# Mutating a minibinder against acireductone dioxygenase

A helical phenylalanine, lying against the binder's C-terminal end, marked the site on the target, bacterial acireductone dioxygenase. All structures and binding outcomes here were computed predictions, not laboratory measurements.

Target sequence: MATLTLLDRSTPPLTTAPDITAYLQGIGLDYQQWQPSQPLGDSATSDEVLAAYGAEIETLKAAGGYVTADVIDIQPDTPNLDAMLAKFDKEHWHDEDEVRFTLAGHGIFYINPTTSPVVKVDVAAGDLLVVPRGTLHWFELADDRRIRAIRLFQDPGGWTPHYTNSGTEQQY

Starting 66-residue minibinder: DEEEIFEKVLRKVREYFFESGNGSVDNYDDIKFLAEQFVKDYKDELSDEEREEIVEEVIAYILMAA

The predicted pose of the binder on its target:
């Protein structure tokens, strides 16, 4: 279950899907919770994962112009993990929407809407987040240093980061 | 330049996975192998060290893009 924290505010975290959805929608982001069409084991293949979420994936493809999906699996023993994380933990944006569904593990998205507080979104299994093109953001793994995710792409060139070099991420 | 070559190699690796109908990119070794094959086209433009850096950058963008 995701958690949404407004950084630089004393407001308690949002911890329910309706509250998280409403807040993110107000700043232009989509949030959903998905359930698999059939149970998935820990050893589920990428094909089994994509089949289990097939209806949700096809709905997004039809609505948002996404052309393909993949499955990634990051573990604490992934080679060069710290160096790779360092490429996406600085404020950036993409030319295309970023769509990520968390299947296992955890991720931390920081969203800078520029006109309101930076938003920290902790995602876990079951959480879909859509970060529209041009949205300023950065990403970190949580303490377990693990994420397995479905990603949807509008173009095979993928999500090239365009760094702002603002230094905003260093404040948090 | 190195940045243009990186972008070309990244696109080729992603297009390979999309075109093959394979929805998985969670195999570090397969990504590394593909990136290494594609950077060979630039051995006259880049040093061995520069090609290795591009390979690691491509792996990072494939696995960690966010």

Each round mutated the parent sequence, the best binder so far, and mutations were carried forward only where stated.

## Round 1: I59→F + A60→F

In binder helix 3, I59 grazed target M84, and A60 rested against M84 and K87. The double mutant was predicted to perform worse than the parent sequence. It could not be placed reliably; paired aromatic rings may have crowded the target helix.

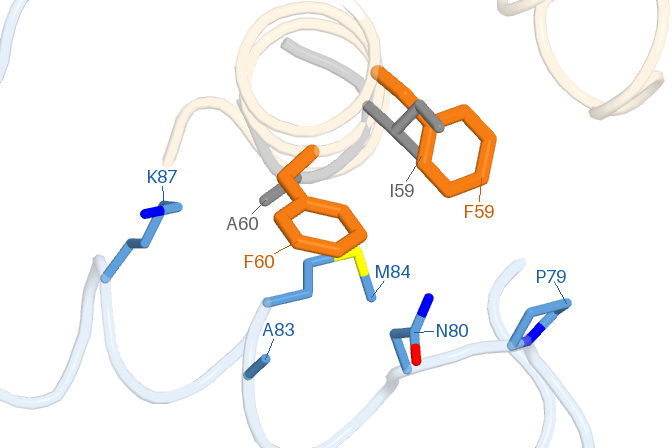
I59→F and A60→F near target M84 and K87, with old side chains gray, new ones orange and target residues blue. Each close-up shows one of several predicted models, with close polar atoms joined by dashes; the text goes by what most predictions agree on, which may be fewer bonds.

## Round 2: Y28→R + E56→L

Binder Y28, in helix 2, contacted target P79, while E56, in helix 3, hydrogen-bonded to target N80. In this variant, the modelled interaction was weakened. No dependable structure emerged, so loosening at this target loop was only a possible cause.

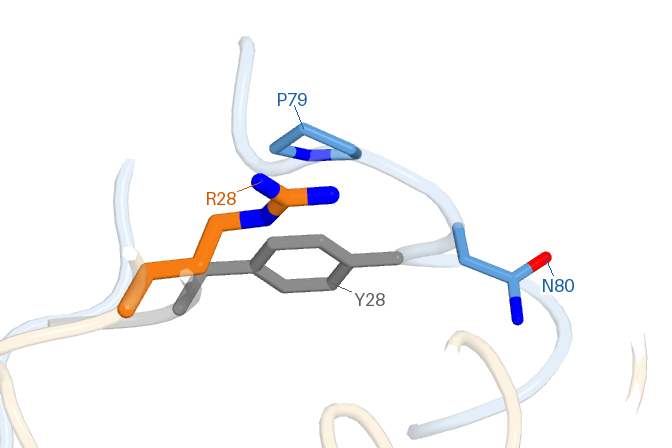
Y28→R beside target P79 and N80.

## Round 3: E57→D

Binder E57, in helix 3, formed a salt bridge with target K87. Shortening it was predicted to be binding-neutral. Aspartate kept the bridge, suggesting that either acid could reach the flexible lysine.

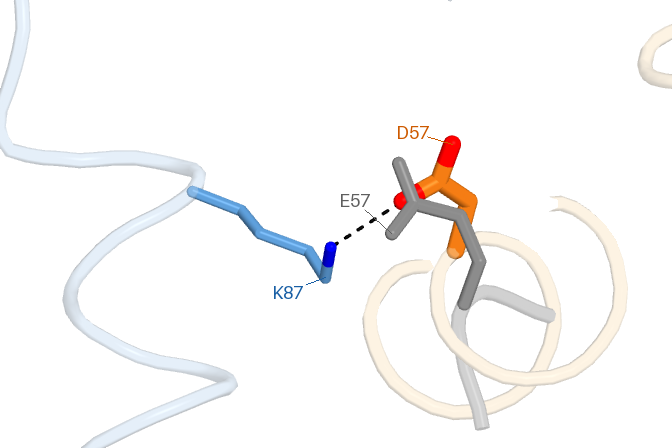
E57→D beside target K87.

## Round 4: F17→R + Y61→R

Binder F17, in helix 1, had no lasting target contact; Y61, in helix 3, touched target K87, F88 and P161 and hydrogen-bonded to Y163. Following the mutations, the complex was predicted to be more stable, and both were carried forward.

Binder R17 formed a salt bridge with target D70 and a hydrogen bond to the V71 backbone, despite the nearby positive R151. Binder R61 only brushed the surface. R17 seemed the likelier contributor, but neither mutation was tested alone.

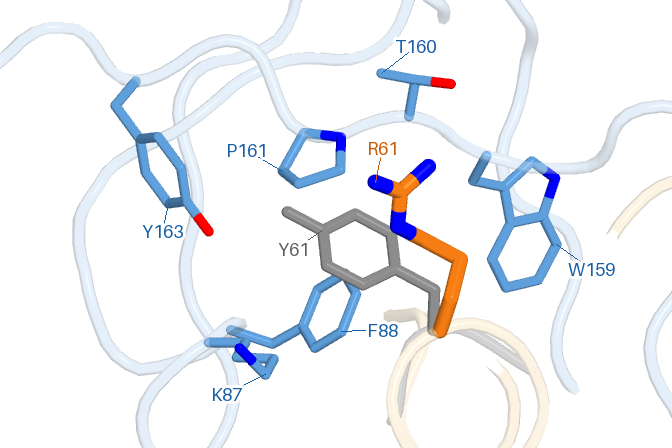
Y61→R among target K87, F88, P161 and Y163.

## Round 5: Y28→M + E56→A

Binder Y28 lay against target T78, P79 and M84, and binder E56 hydrogen-bonded to target N80. The mutations brought a large decline in predicted binding. Methionine kept P79 and M84 but not T78, and alanine lost the hydrogen bond. As in round 2, the original pair probably helped secure this loop.

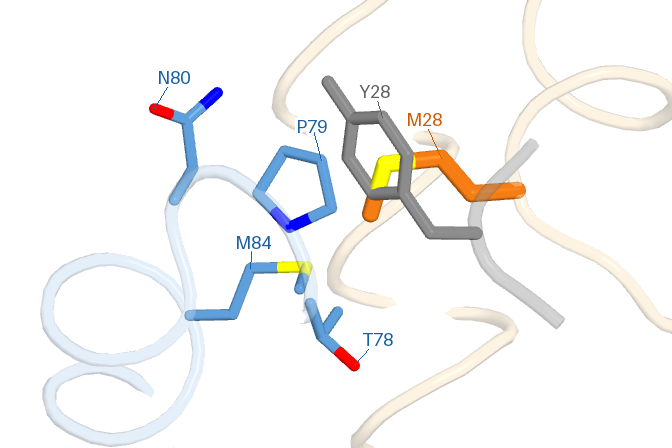
Y28→M near target T78, P79, N80 and M84.

## Round 6: D26→W + A66→H

Binder loop residue D26 bonded to target S46, formed a salt bridge with R148 and paired backbones with D73. The binder's terminal A66 touched target F139, its backbone bonding to H92 and H137. The modelled complex suggested essentially unchanged binding.

Tryptophan paired backbones with target V71 and D73. Histidine bonded to the target F88 backbone, while its own backbone exchanged H137 for H94. These gains may have offset the lost salt bridge.

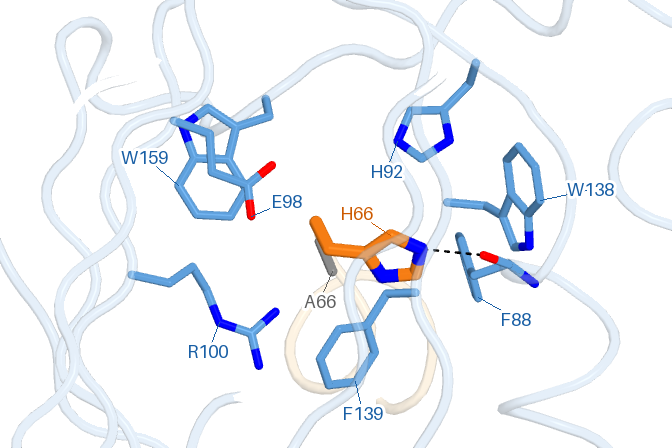
A66→H among target F88, H92, W138 and F139.

## Round 7: S24→G + L63→F

Binder loop residue S24 skimmed target S46, while L63, in helix 3, sat against target I72 and I74. This form was predicted to perform worse than the parent sequence. Phenylalanine kept leucine's partners and glycine made no steady contact, but binder D26 lost its backbone pairing. Added bulk or loop flexibility may have been responsible.

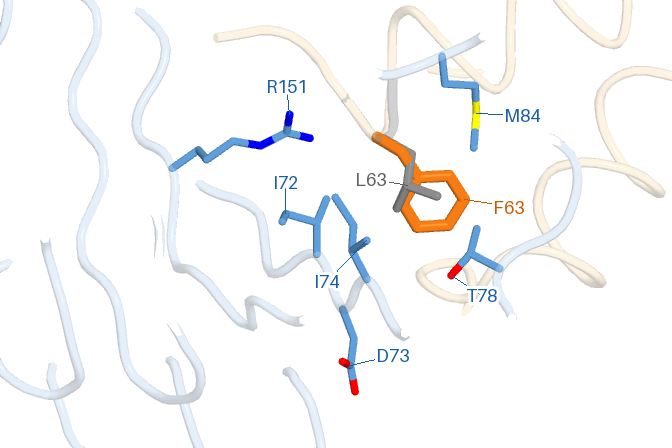
L63→F near target I72, D73 and I74.

## Round 8: I59→L + L63→E

Binder I59 contacted target M84, and binder L63 covered target I72 and I74. In this variant, the predicted interaction was greatly weakened. No reliable arrangement was found. Placing a carboxylate against hydrophobic side chains was a plausible cost, although I59→L could also have contributed.

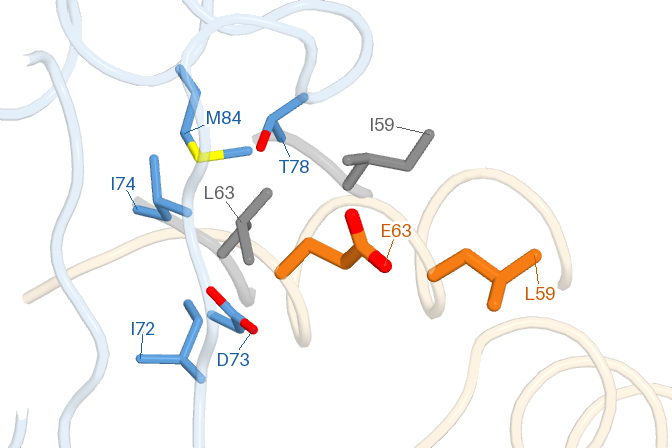
I59→L and L63→E near target I72, I74 and M84.

## Round 9: R14→F + G23→L

Binder R14, in helix 1, hydrogen-bonded to the target G157 backbone, and the backbone of binder loop residue G23 bonded to target S46. The pair was computed to be binding-neutral. Phenylalanine spread over target F153 and P156 to G158, and leucine met D70, perhaps replacing lost hydrogen bonds with packing.

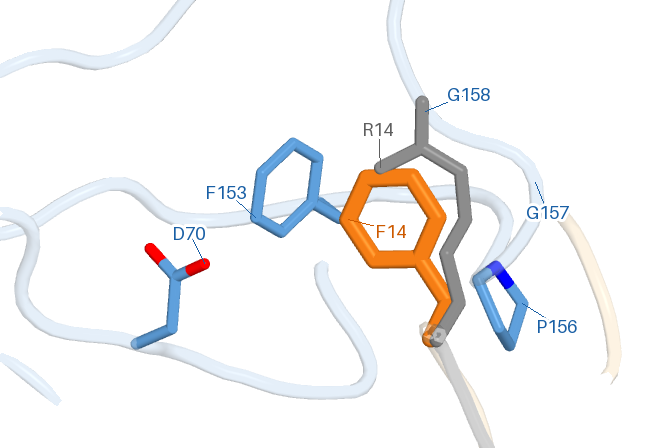
R14→F near target F153, P156, G157 and G158.

## Round 10: G23→H + M64→F

Binder G23 offered target S46 only its backbone, while M64, in helix 3, occupied a hydrophobic pocket of target I74, L81, M84, L85 and F88. Following the mutations, the modelled complex was more stable, and both entered the parent sequence.

Histidine reached target S46, D47 and L50, and phenylalanine kept the same pocket. Broader loop contact, a snugger fit of the rigid ring, or both could have explained the gain.

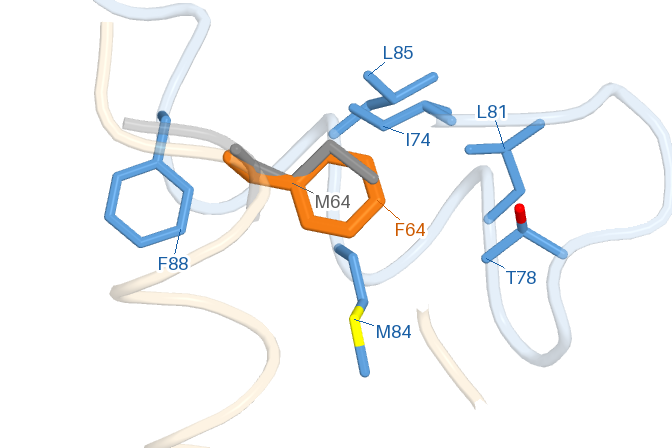
M64→F among target I74, L81, M84, L85 and F88.

## Round 11: R14→T + D26→R

Binder R14 bonded to the target G157 backbone, and binder D26 engaged target S46, D73 and R148. Replacing them produced a steep decline in predicted binding. Threonine touched target P156, while the new arginine held no steady contact. Since both positions had accepted aromatic residues, a positive charge near R148 or reduced bulk at binder position 14 was a possible cause.

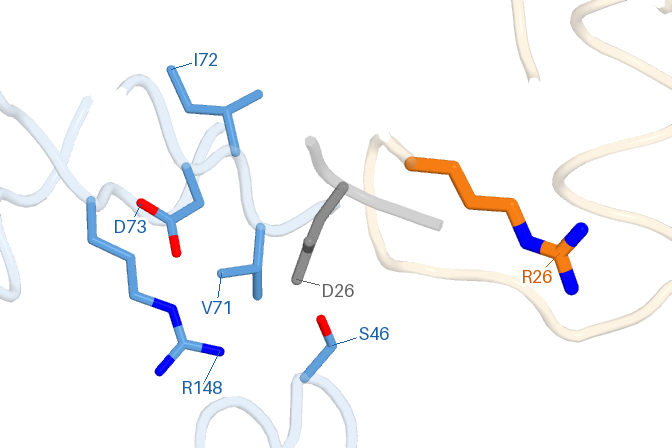
D26→R near target S46, D73 and R148.

## Round 12: S20→K + A65→I

Binder loop residue S20 grazed target D47, and the backbone of A65, in the binder's tail, bonded to target R100 and R151. The model suggested that the mutations loosened binding. Lysine stayed peripheral. Isoleucine contacted target I72, F88 and F139 but lost the R151 bond, and binder F64 left target I74, suggesting that the branched side chain displaced the tail.

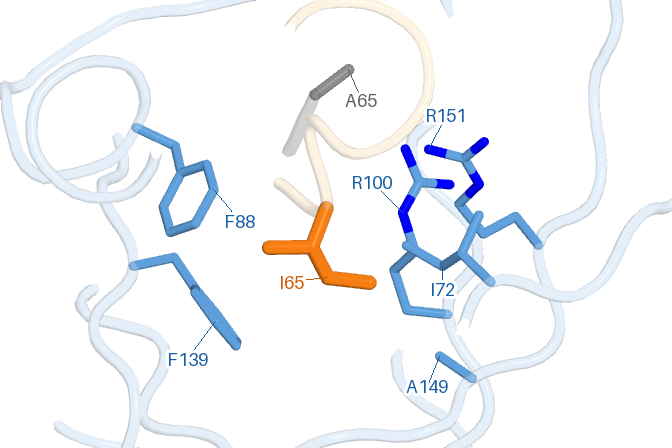
A65→I near target I72, F88, R100 and F139, with the old binder overlaid on the new pose.

## Round 13: R17→Q + A66→L

Binder R17 engaged target D70 and V71, while the binder's A66 backbone bonded to target H92 and H137. This form was predicted to perform far worse than the parent sequence. Glutamine made no lasting contact, and leucine lay against target I72, R100 and F139 without the histidine bonds. Losing either polar anchor could have been costly.

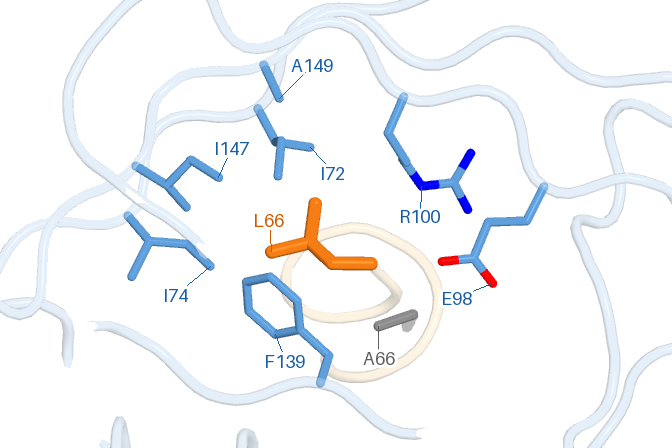
A66→L among target I72, E98, R100 and F139.

## Round 14: F18→I

Binder F18, in helix 1, covered target T68, A69, D70, F153 and P156. In this variant, the computed interaction was weakened. Isoleucine retained only T68, suggesting that a broad ring was needed to span the patch.

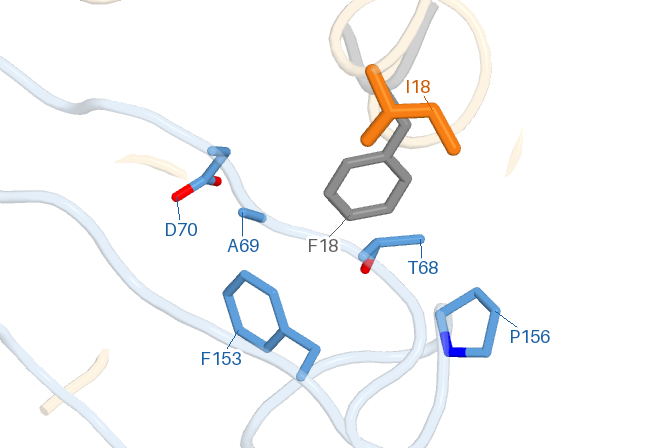
F18→I beside target T68, A69, D70, F153 and P156.

## Round 15: F18→G + D26→R

Binder F18 spanned that same patch, and binder D26 engaged target S46, D73 and R148. The pair was predicted to hinder binding severely. Both new residues made only glancing contact. Consistent with rounds 11 and 14, removing the ring and reversing the charge may each have contributed.

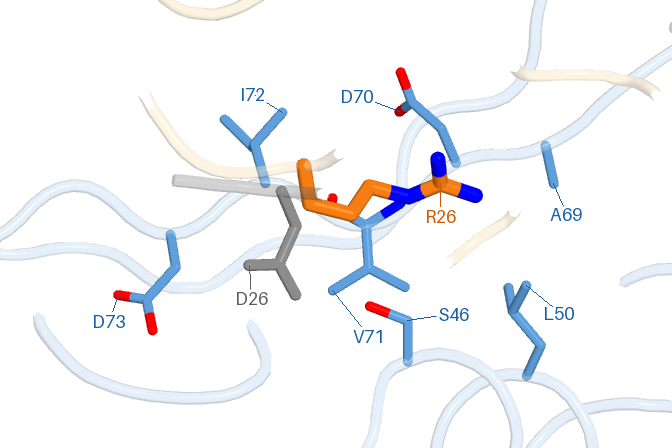
D26→R near target S46, V71, I72 and D73.

## Round 16: A66→N

Binder A66 touched target F139 and bonded through its backbone to H92 and H137. Following the mutation, the predicted complex was more stable, and asparagine was carried forward.

It kept those contacts and added hydrogen bonds to target H94 and the F88 backbone. Histidine had made similar additions in round 6 but lost H137, so a compact polar side chain probably fitted this recess better.

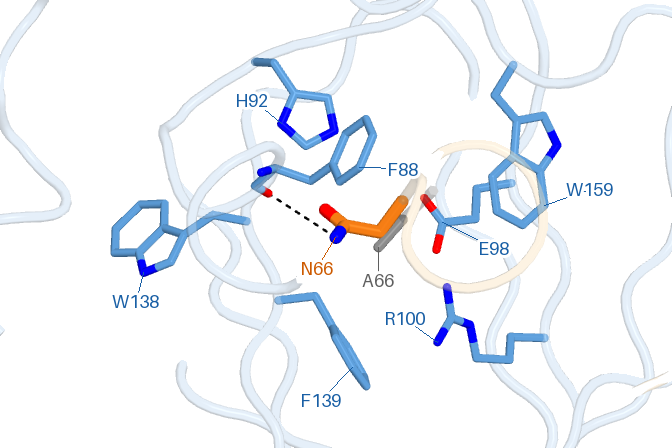
A66→N among target F88, H92 and F139.

## Round 17: H23→L + A65→I

Binder H23 contacted target S46, D47 and L50, while binder A65 touched target F88 and bonded to R100. The mutations gave a large decline in predicted binding.

Leucine reached target D70 but lost D47, and isoleucine added target W159 and P161. Binder F18 and Y28 each lost some packing. As in round 12, bulk at position 65 may have shifted the binder, although the loss of histidine could also have mattered.

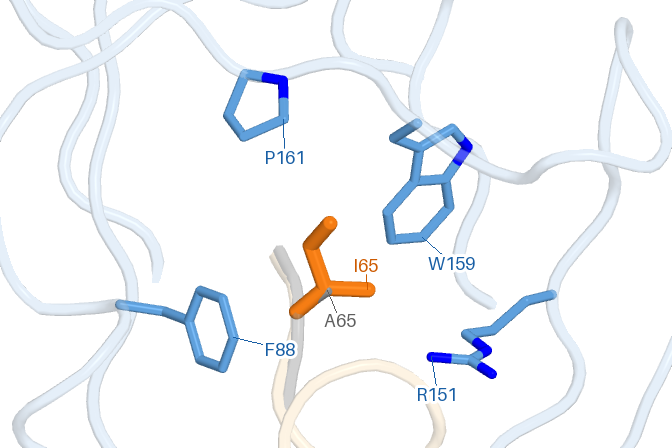
A65→I near target F88, R151, W159 and P161.

## The resulting design

The best design came from round 16 and carried F17→R + G23→H + Y61→R + M64→F + A66→N. It was predicted to bind far better than the starting design, with a confidently modelled interface.

Final sequence: DEEEIFEKVLRKVREYRFESGNHSVDNYDDIKFLAEQFVKDYKDELSDEEREEIVEEVIARILFAN

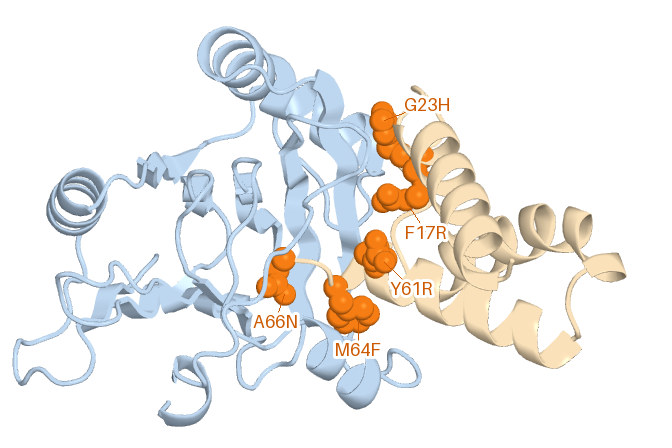
The whole final complex, with the target pale blue, the binder pale orange and side chains that differ from the start as orange spheres.

## What this target wants from a binder

The predictions favored hydrophobic packing flanked by polar anchors. Single mutations gave the clearest evidence: an aromatic ring at binder position 18, spanning target T68, F153 and P156, and a compact polar residue at 66, with its backbone against the target histidines. Either acid served at binder position 57.

Paired mutations supported, less directly, binder R17 opposite target D70, binder H23 against target S46, D47 and L50, and binder L63 and F64 on the hydrophobic surface around target I74. They also favored keeping binder Y28 and E56 by target P79 and N80, and D26 along the strand at target D73.

The predictions disfavored a smaller side chain at binder position 18. Arginine at 26, paired phenylalanines at 59 and 60, glutamate or phenylalanine at 63, isoleucine at 65 and leucine at 66 also appeared best avoided, although none was tested alone.